The binder covered a surface of the bacterial YubB ferredoxin-like domain-containing protein where helices, strands and loops brought aromatic side chains together amid many acidic ones.

Target sequence: MPNWCLNKLTVEHSDPAMVDRFEQTYNAGKTCNEFIPMPEHIGDEWFDWCVDNWGTKWDIGADIGTDKEERYGLKATRVGNQISCSFDSAWSPPIGLYEKLVELGYNVKASYFEPGMAFCGIYDNGFDNYIEYTNKDMIPVALWNEFDMEHFFSDDEIEA

The starting minibinder, 81 residues long: MKLEDFKELLREARELAKKGEVERMYELYREKAGEDPFSYFDVDPDDPEDVFEKIQMIYVYMKIRVRNVGGEGEDVLDFFR

Here is the predicted structure of the unmutated complex.
């Protein structure tokens, strides 16, 4: 079982067809593969390739999960040219996907939080503000509130 | 240990895991990394797939660290210490 990385992503594009493309592939659970297709004959190298190219082990999107716990699977929310979504990724955020989206003209803003290895960050159009935290004071208030991080800290850690 | 060296370690470990050679995986890791992979994570020491999964996880975290703080030419295992 991987340590789950929690993600919240907002993408925007001035071309409605590109917004449609992201929405359709996200809701189909094939986002990374749409924008950075895995080679058909990758074989045993698939893990290395996904981490190197997508930034994470598995694809992301809505409706991914046969897990009865239902930790994800919500469809993307679209308002105008902007799409917002929340998803879990295996061990790491899909920064490779974000870089490709920026290359294709999307405005990309994402937050991520991996409590197992105690890191979090904000990706903003090519700028990744990565934080390895050892205490709550290192975490921006915005991230703390966005992920309700209090639930991942003990009472002693909160009062420190 | 550099990230490139760890990636080669990962490839060798994959083949050993396919063969179920858990003791060989420990020997490989100690030889290349100079330490026991169990010092970082909970792992089932008799399950080659679980051992391999933990080596995969270490690789992912090394890539995150190198991407964000550099140090590709340094001992990337230091961020676990």
């Amino acid at each position: 079982m991987p340590n789950w990385c929690l993600n919240k992503l907002t993408v925007e594009h001035s071309d409605p067809a590109m917004v449609d493309r992201f929405e359709q592939t996200y809701n189909a659970g094939k986002t990374c593969n749409e924008f950075i297709p895995m080679p058909e004959h990758i074989g045993d190298e698939w893990f290395d390739w996904c981490v190197d190219n997508w930034g994470t082990k598995w694809d992301i999107g809505a409706d991914i999960g046969t897990d009865k716990e239902e930790r994800y699977g919500l469809k993307a929310t679209r308002v105008g040219n902007q799409i917002s979504c929340s998803f879990d990724s295996a061990w790491s955020p899909p920064i490779g996907l974000y870089e490709k989206l920026v290359e294709l003209g999307y405005n990309v803003k994402a937050s991520y939080f991996e409590p197992g290895m105690a890191f979090c960050g904000i990706y903003d159009n090519g700028f990744d503000n990565y934080i390895e935290y050892t205490n709550k004071d290192m975490i921006p208030v915005a991230l703390w509130n966005e992920f309700d991080m209090e639930h991942f800290f003990s009472d002693d850690e909160i009062e420190a | 240990m550099k990230l490139e060296d760890f990636k080669e370690l990962l490839r060798e470990a994959r083949e050993l895991a396919k063969k179920g050679e858990v003791e060989r995986m420990y020997e490989l890791y100690r030889e290349k990394a100079g330490e026991d992979p169990f010092s970082y994570f909970d792992v089932d020491p008799d399950d080659p797939e679980d051992v391999f999964e933990k080596i995969q996880m270490i690789y992912v975290y090394m890539k995150i660290r190198v991407r964000n703080v550099g140090g590709e030419g340094e001992d990337v295992l230091d961020f676990f210490r």

The binder's third helix lay across the target's Phe47, Trp91, Phe119 and Tyr130, while its first helix faced acidic target residues from Asp44 to Asp52. Every structure and binding outcome here came from computation, not measurement. Each variant was compared with its parent, the best design up to that point.

## Variant 1

In the third helix, glutamate 53 was changed to leucine and tyrosine 59 to tryptophan. The glutamate had touched target Trp91 and hydrogen-bonded to the Met1 backbone; the tyrosine had touched target Val51 and hydrogen-bonded to Asp52. The swaps left the predicted hold looser than the parent's. No reliable pose emerged, though losing those bonds may have mattered.

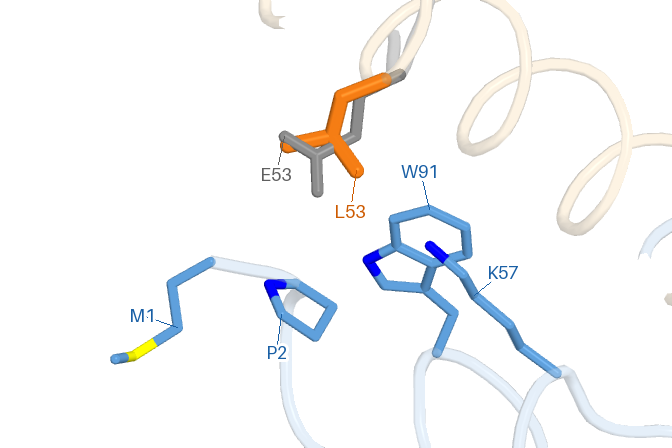
Glutamate 53 (gray) to leucine (orange), with target Met1, Pro2, Lys57 and Trp91 (blue). Only one of the repeated predictions is pictured each time, with dashes for its possible hydrogen bonds; the text goes by what most predictions agree on, which may be fewer bonds.

## Variant 2

Glutamine 56, against target Phe47 and Trp91, went to serine, and tyrosine 61 to leucine. The tyrosine had nestled among target Trp91, Met117 and Phe119, hydrogen-bonding to Asn3 and Glu114. Computed binding strength was far lower. The binder could not be placed with confidence, and either shortened side chain might have been responsible.

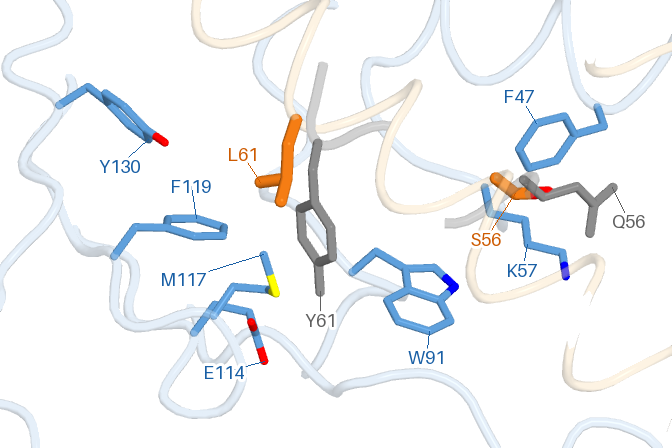
Tyrosine 61 to leucine and glutamine 56 to serine, near target Phe47, Trp91 and Phe119.

## Variant 3

The same tyrosine 61 went to serine, and arginine 67 to alanine. The arginine had touched target Ile95 and formed a salt bridge with Asp128. This pair was predicted to diminish affinity greatly. Again the pose was uncertain, but removing two large contacting side chains plausibly left gaps.

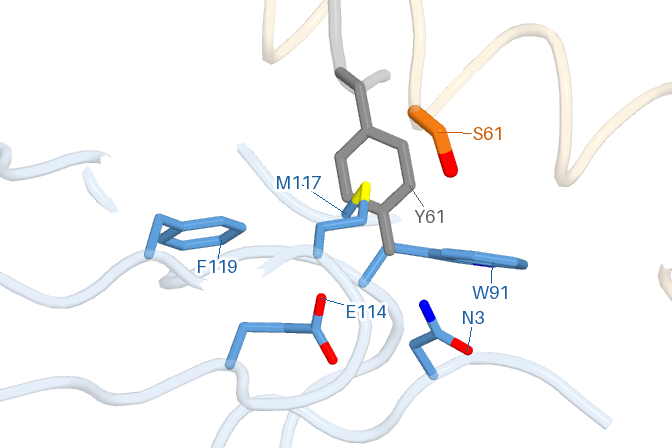
Tyrosine 61 to serine, among target Asn3, Trp91, Glu114, Met117 and Phe119.

## Variant 4

Asparagine 68, late in the third helix and resting on target Tyr130, was swapped to valine. The model suggested higher affinity than before, and this variant became the parent. Valine kept the contact, probably offering the ring a more suitable nonpolar surface. Elsewhere, binder Gln56 gained a hydrogen bond to target Lys57, while binder Arg11 and Phe41 lost contacts.

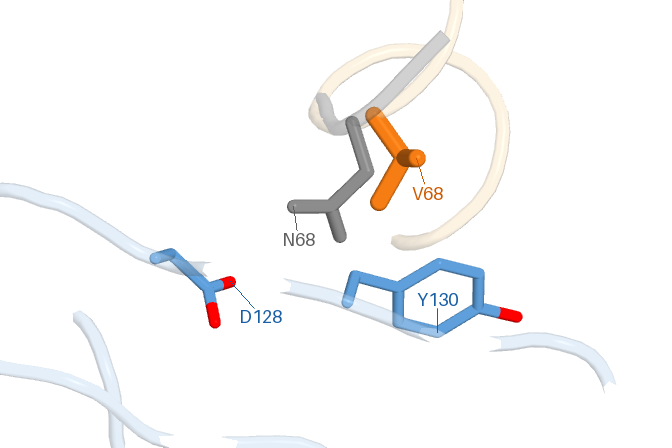
Asparagine 68 to valine, beside target Asp128 and Tyr130.

## Variant 5

Glutamine 56 went to tyrosine and methionine 57 to phenylalanine. Both had touched target Trp91, with the glutamine also reaching Phe47 and Lys57. The modelled hold became far looser. No dependable pose was available, but adjacent rigid rings may have crowded a space that flexible chains had fitted.

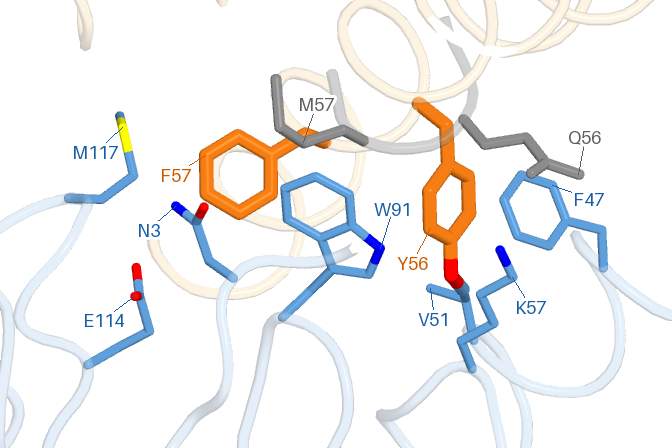
Glutamine 56 to tyrosine and methionine 57 to phenylalanine, near target Phe47, Lys57 and Trp91.

## Variant 6

In the first helix, lysine 7, salt-bridged to target Asp52, was changed to asparagine. Predicted binding strength fell far below the parent's. The short, neutral side chain only grazed target Asp48, and binder Tyr59 lost its contacts with target Val51 and Asp52. The charge pair had apparently helped to seat neighboring parts of the interface.

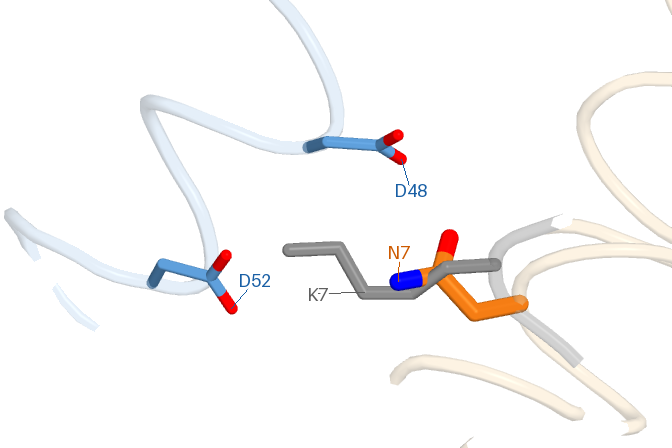
Lysine 7 to asparagine, opposite target Asp48 and Asp52.

## Variant 7

Arginine 67, the partner of target Ile95 and Asp128, went to glutamate. The charge reversal seemed to diminish computed affinity. Glutamate found no lasting contact, probably because it lacked arginine's reach and brought negative charge toward an acidic surface.

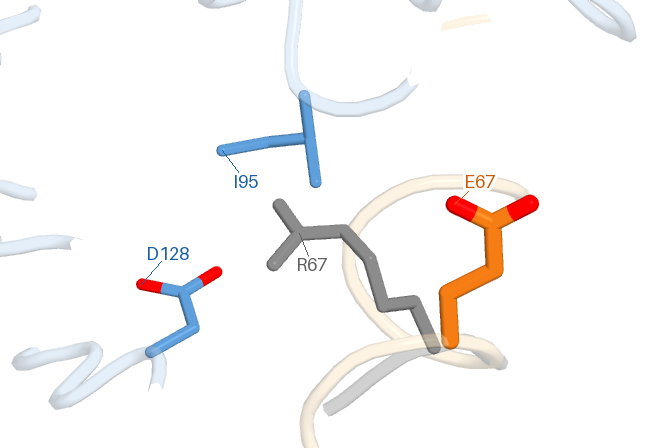
Arginine 67 to glutamate, near target Ile95 and Asp128.

## Variant 8

Glutamine 56, hydrogen-bonded to target Lys57, went to glutamate, and isoleucine 64, against target Ser92, Phe119 and Tyr130, to leucine. The model put affinity higher than before, and both swaps were carried forward. Glutamate kept the packing against target Phe47 and Trp91 and formed a salt bridge with Lys57, while leucine added target Pro93 to its neighbors. Better charge pairing, better shape or both could explain the gain. Binder Arg67 also exchanged its bridge to target Asp128 for a hydrogen bond to the Asp52 backbone.

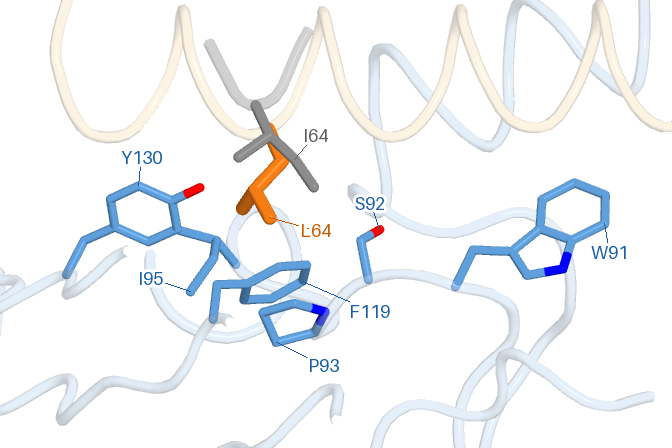
Isoleucine 64 to leucine, among target Ser92, Pro93, Phe119 and Tyr130.

## Variant 9

Arginine 11 was changed to tyrosine and glutamate 56 to leucine; they had formed salt bridges with target Glu45 and Lys57, respectively. The swaps loosened the predicted hold. Tyrosine touched target Phe47 and hydrogen-bonded to Asp48, and leucine lay against target Phe47, Lys57 and Trp91. These contacts seemingly did not repay the lost charge pairs.

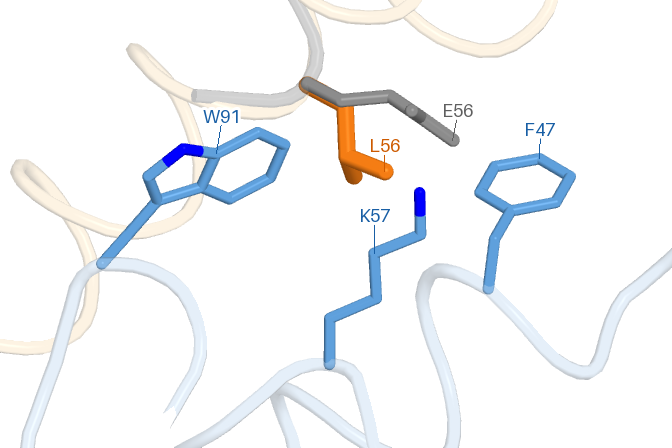
Glutamate 56 to leucine, beside target Phe47, Lys57 and Trp91.

## Variant 10

Glutamate 56 alone, between target Phe47, Lys57 and Trp91, went to tryptophan. Modelled binding strength was lower than the parent's. The ring reached target Trp46 and hydrogen-bonded to the Phe47 backbone, but the salt bridge vanished, as did that between binder Arg14 and target Asp48. Extra bulk appeared to be a poor substitute for complementary charge.

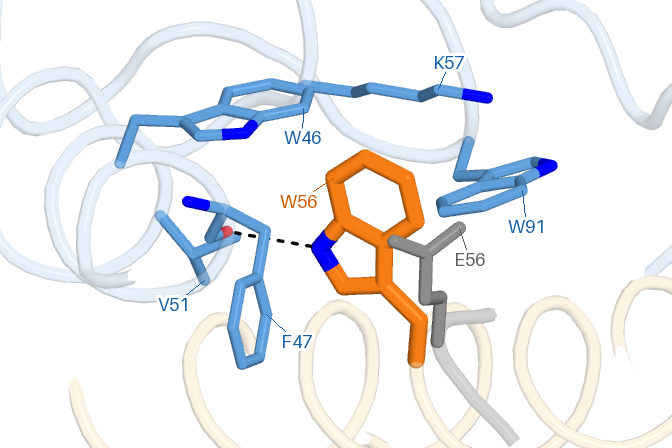
Glutamate 56 to tryptophan, among target Trp46, Phe47, Lys57 and Trp91.

## Variant 11

Arginine 67, contacting target Ile95 and the Asp52 backbone, went to leucine. Phenylalanine 79, in the fourth helix against target Met117 and Glu132, went to tryptophan. Predicted affinity seemed intact, and the parent was retained. Leucine still touched target Ile95, whereas tryptophan had no stable partner. New contacts, including those of binder Glu53 with target Met1, may have offset the losses.

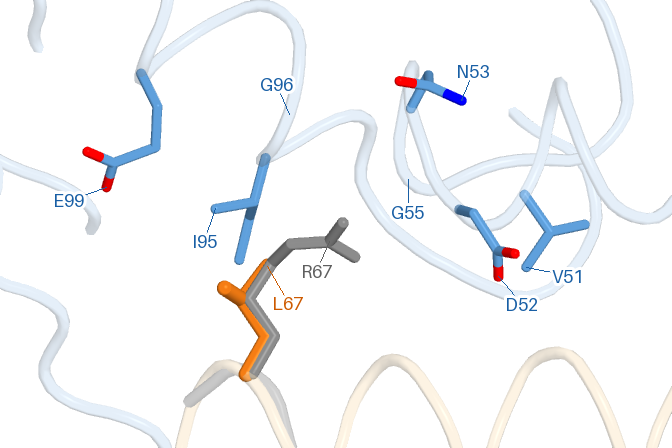
Arginine 67 to leucine, near target Asp52, Ile95 and Glu99.

## Variant 12

Tyrosine 61, with its ring against target Trp91, Met117 and Phe119, was swapped to alanine. The model suggested lower affinity than before. Alanine reached only target Met117, and the hydrogen bonds to Asn3 and Glu114 disappeared. This single swap implied that the tyrosine mattered in itself, probably by combining broad packing with a polar tip.

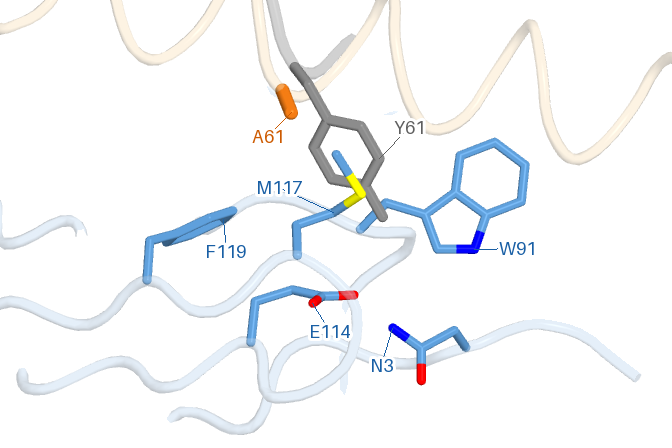
Tyrosine 61 to alanine, among target Asn3, Trp91, Glu114, Met117 and Phe119.

## Variant 13

Phenylalanine 80, touching target Met117 from the fourth helix, went to isoleucine. The computed hold stayed about as it was, so the parent stood. Isoleucine made the same contact, suggesting that a ring was unnecessary there.

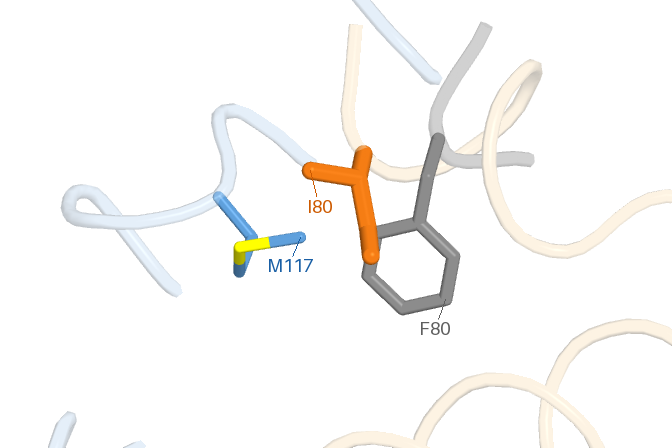
Phenylalanine 80 to isoleucine, beside target Met117.

## Variant 14

Valine 60, midway along the third helix against target Phe47, Val51 and Trp91, was changed to threonine. Predicted binding strength rose, making this the new parent. Threonine, similar in shape but bearing a hydroxyl, stayed against target Val51 and Trp91 and lost Phe47. With no new hydrogen bond to the target, the contacts did not explain the gain.

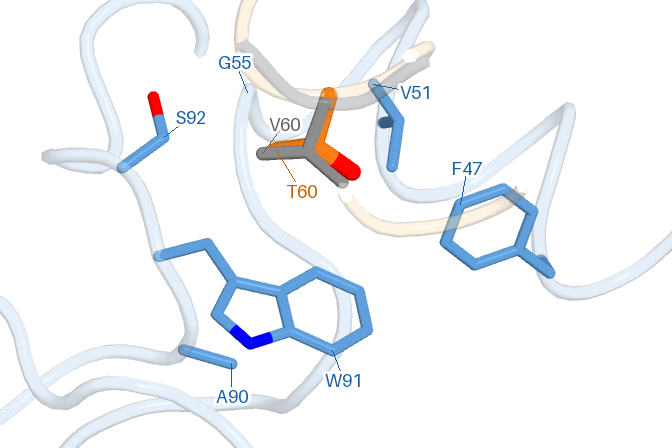
Valine 60 to threonine, near target Phe47, Val51 and Trp91.

## Variant 15

Tyrosine 29, in the second helix and without a persistent target contact, went to methionine. The swap left the modelled hold looser. Methionine also stayed clear of the target, yet binder Leu10, Arg11 and Arg14 each lost a contact. The tyrosine may have helped position the first helix.

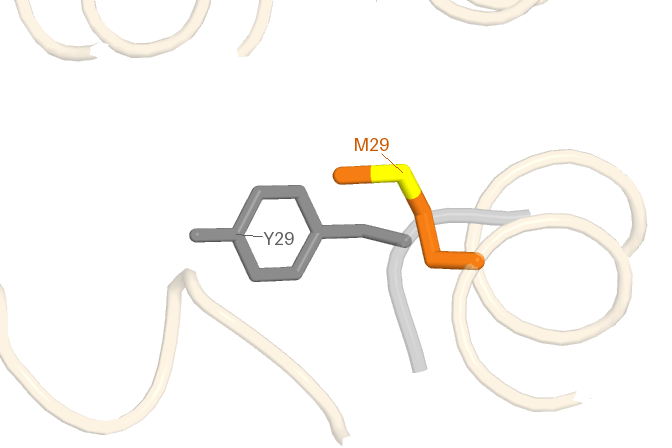
Tyrosine 29 to methionine, with no target residue near enough to show.

## Variant 16

Phenylalanine 79, against target Met117 and Glu132, was swapped to tyrosine. Expected binding strength was roughly level with the parent's, and the swap was not kept. The ring retained both partners, and its hydroxyl apparently added little.

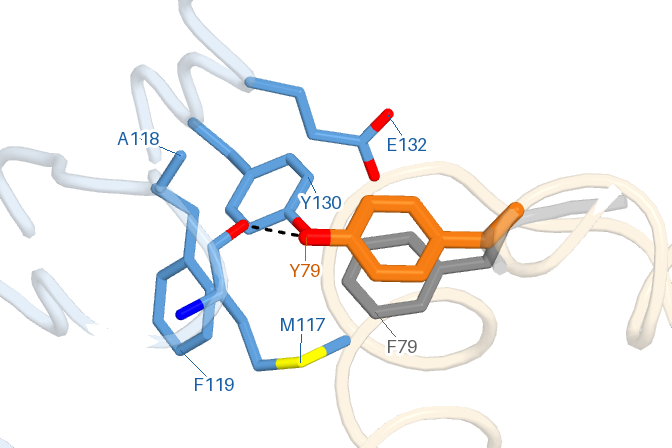
Phenylalanine 79 to tyrosine, near target Met117, Phe119 and Glu132.

## Variant 17

Methionine 57, lying against target Trp91, went to glutamate. This seemed to leave predicted affinity intact, and the parent remained. Glutamate preserved the packing and hydrogen-bonded to target Asn3, a gain perhaps cancelled by contacts lost at binder Phe41 and Thr60.

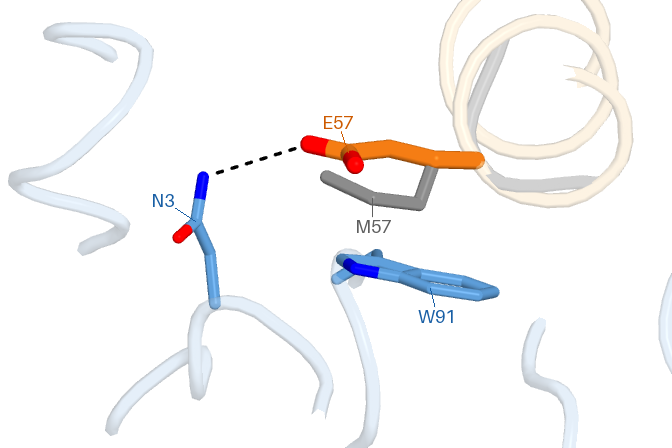
Methionine 57 to glutamate, beside target Asn3 and Trp91.

## Variant 18

Valine 68, against target Asp128 and Tyr130, was changed to arginine. The model suggested far lower affinity than before. Arginine still touched target Tyr130 and formed a salt bridge with Asp128, but distant binder Lys7 and Arg14 lost their bridges to target Asp52 and Asp48, with the lysine switching to Asp48. Accommodating the long side chain may have shifted the whole binder.

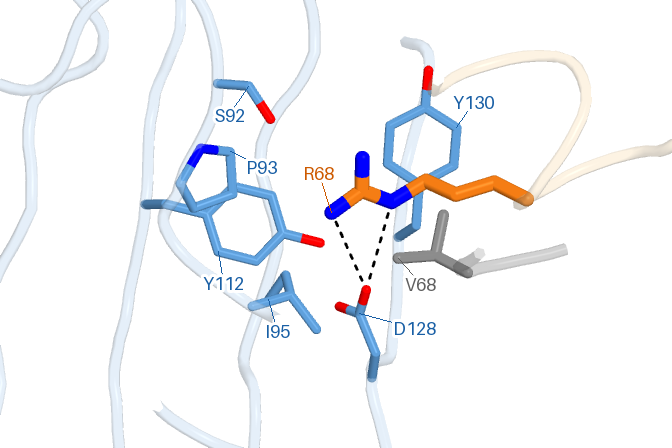
Valine 68 to arginine, near target Ile95, Asp128 and Tyr130.

## The resulting design

Variant 14 was the best overall, with a confidently modelled interface and far better predicted binding than the start. It carried glutamine 56 to glutamate, valine 60 to threonine, isoleucine 64 to leucine and asparagine 68 to valine.

Final sequence: MKLEDFKELLREARELAKKGEVERMYELYREKAGEDPFSYFDVDPDDPEDVFEKIEMIYTYMKLRVRVVGGEGEDVLDFFR

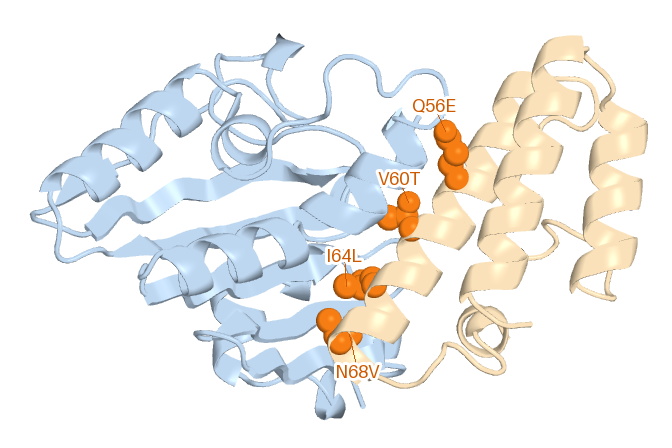
The final complex, with the target pale blue, the binder pale orange and the changed side chains as orange spheres.

The predictions favored a third helix fitted closely to the target's aromatic patch. On the binder, that meant tyrosine at 61 for packing and hydrogen bonds, compact nonpolar valine at 68, and threonine at 60. Glutamate at 56, facing target Lys57, and leucine at 64 were favored as a pair. The first helix did best with positive side chains toward the target's acidic stretch, most clearly lysine at 7. Binder positions 57, 79 and 80 tolerated swaps that preserved their packing.

The predictions disfavored shrinking binder Tyr61, placing large rings at 56, putting negative charge at 67 or arginine at 68, and replacing Tyr29 with methionine away from the interface. An attractive new local contact seemed to be worth little when it unsettled established ones elsewhere.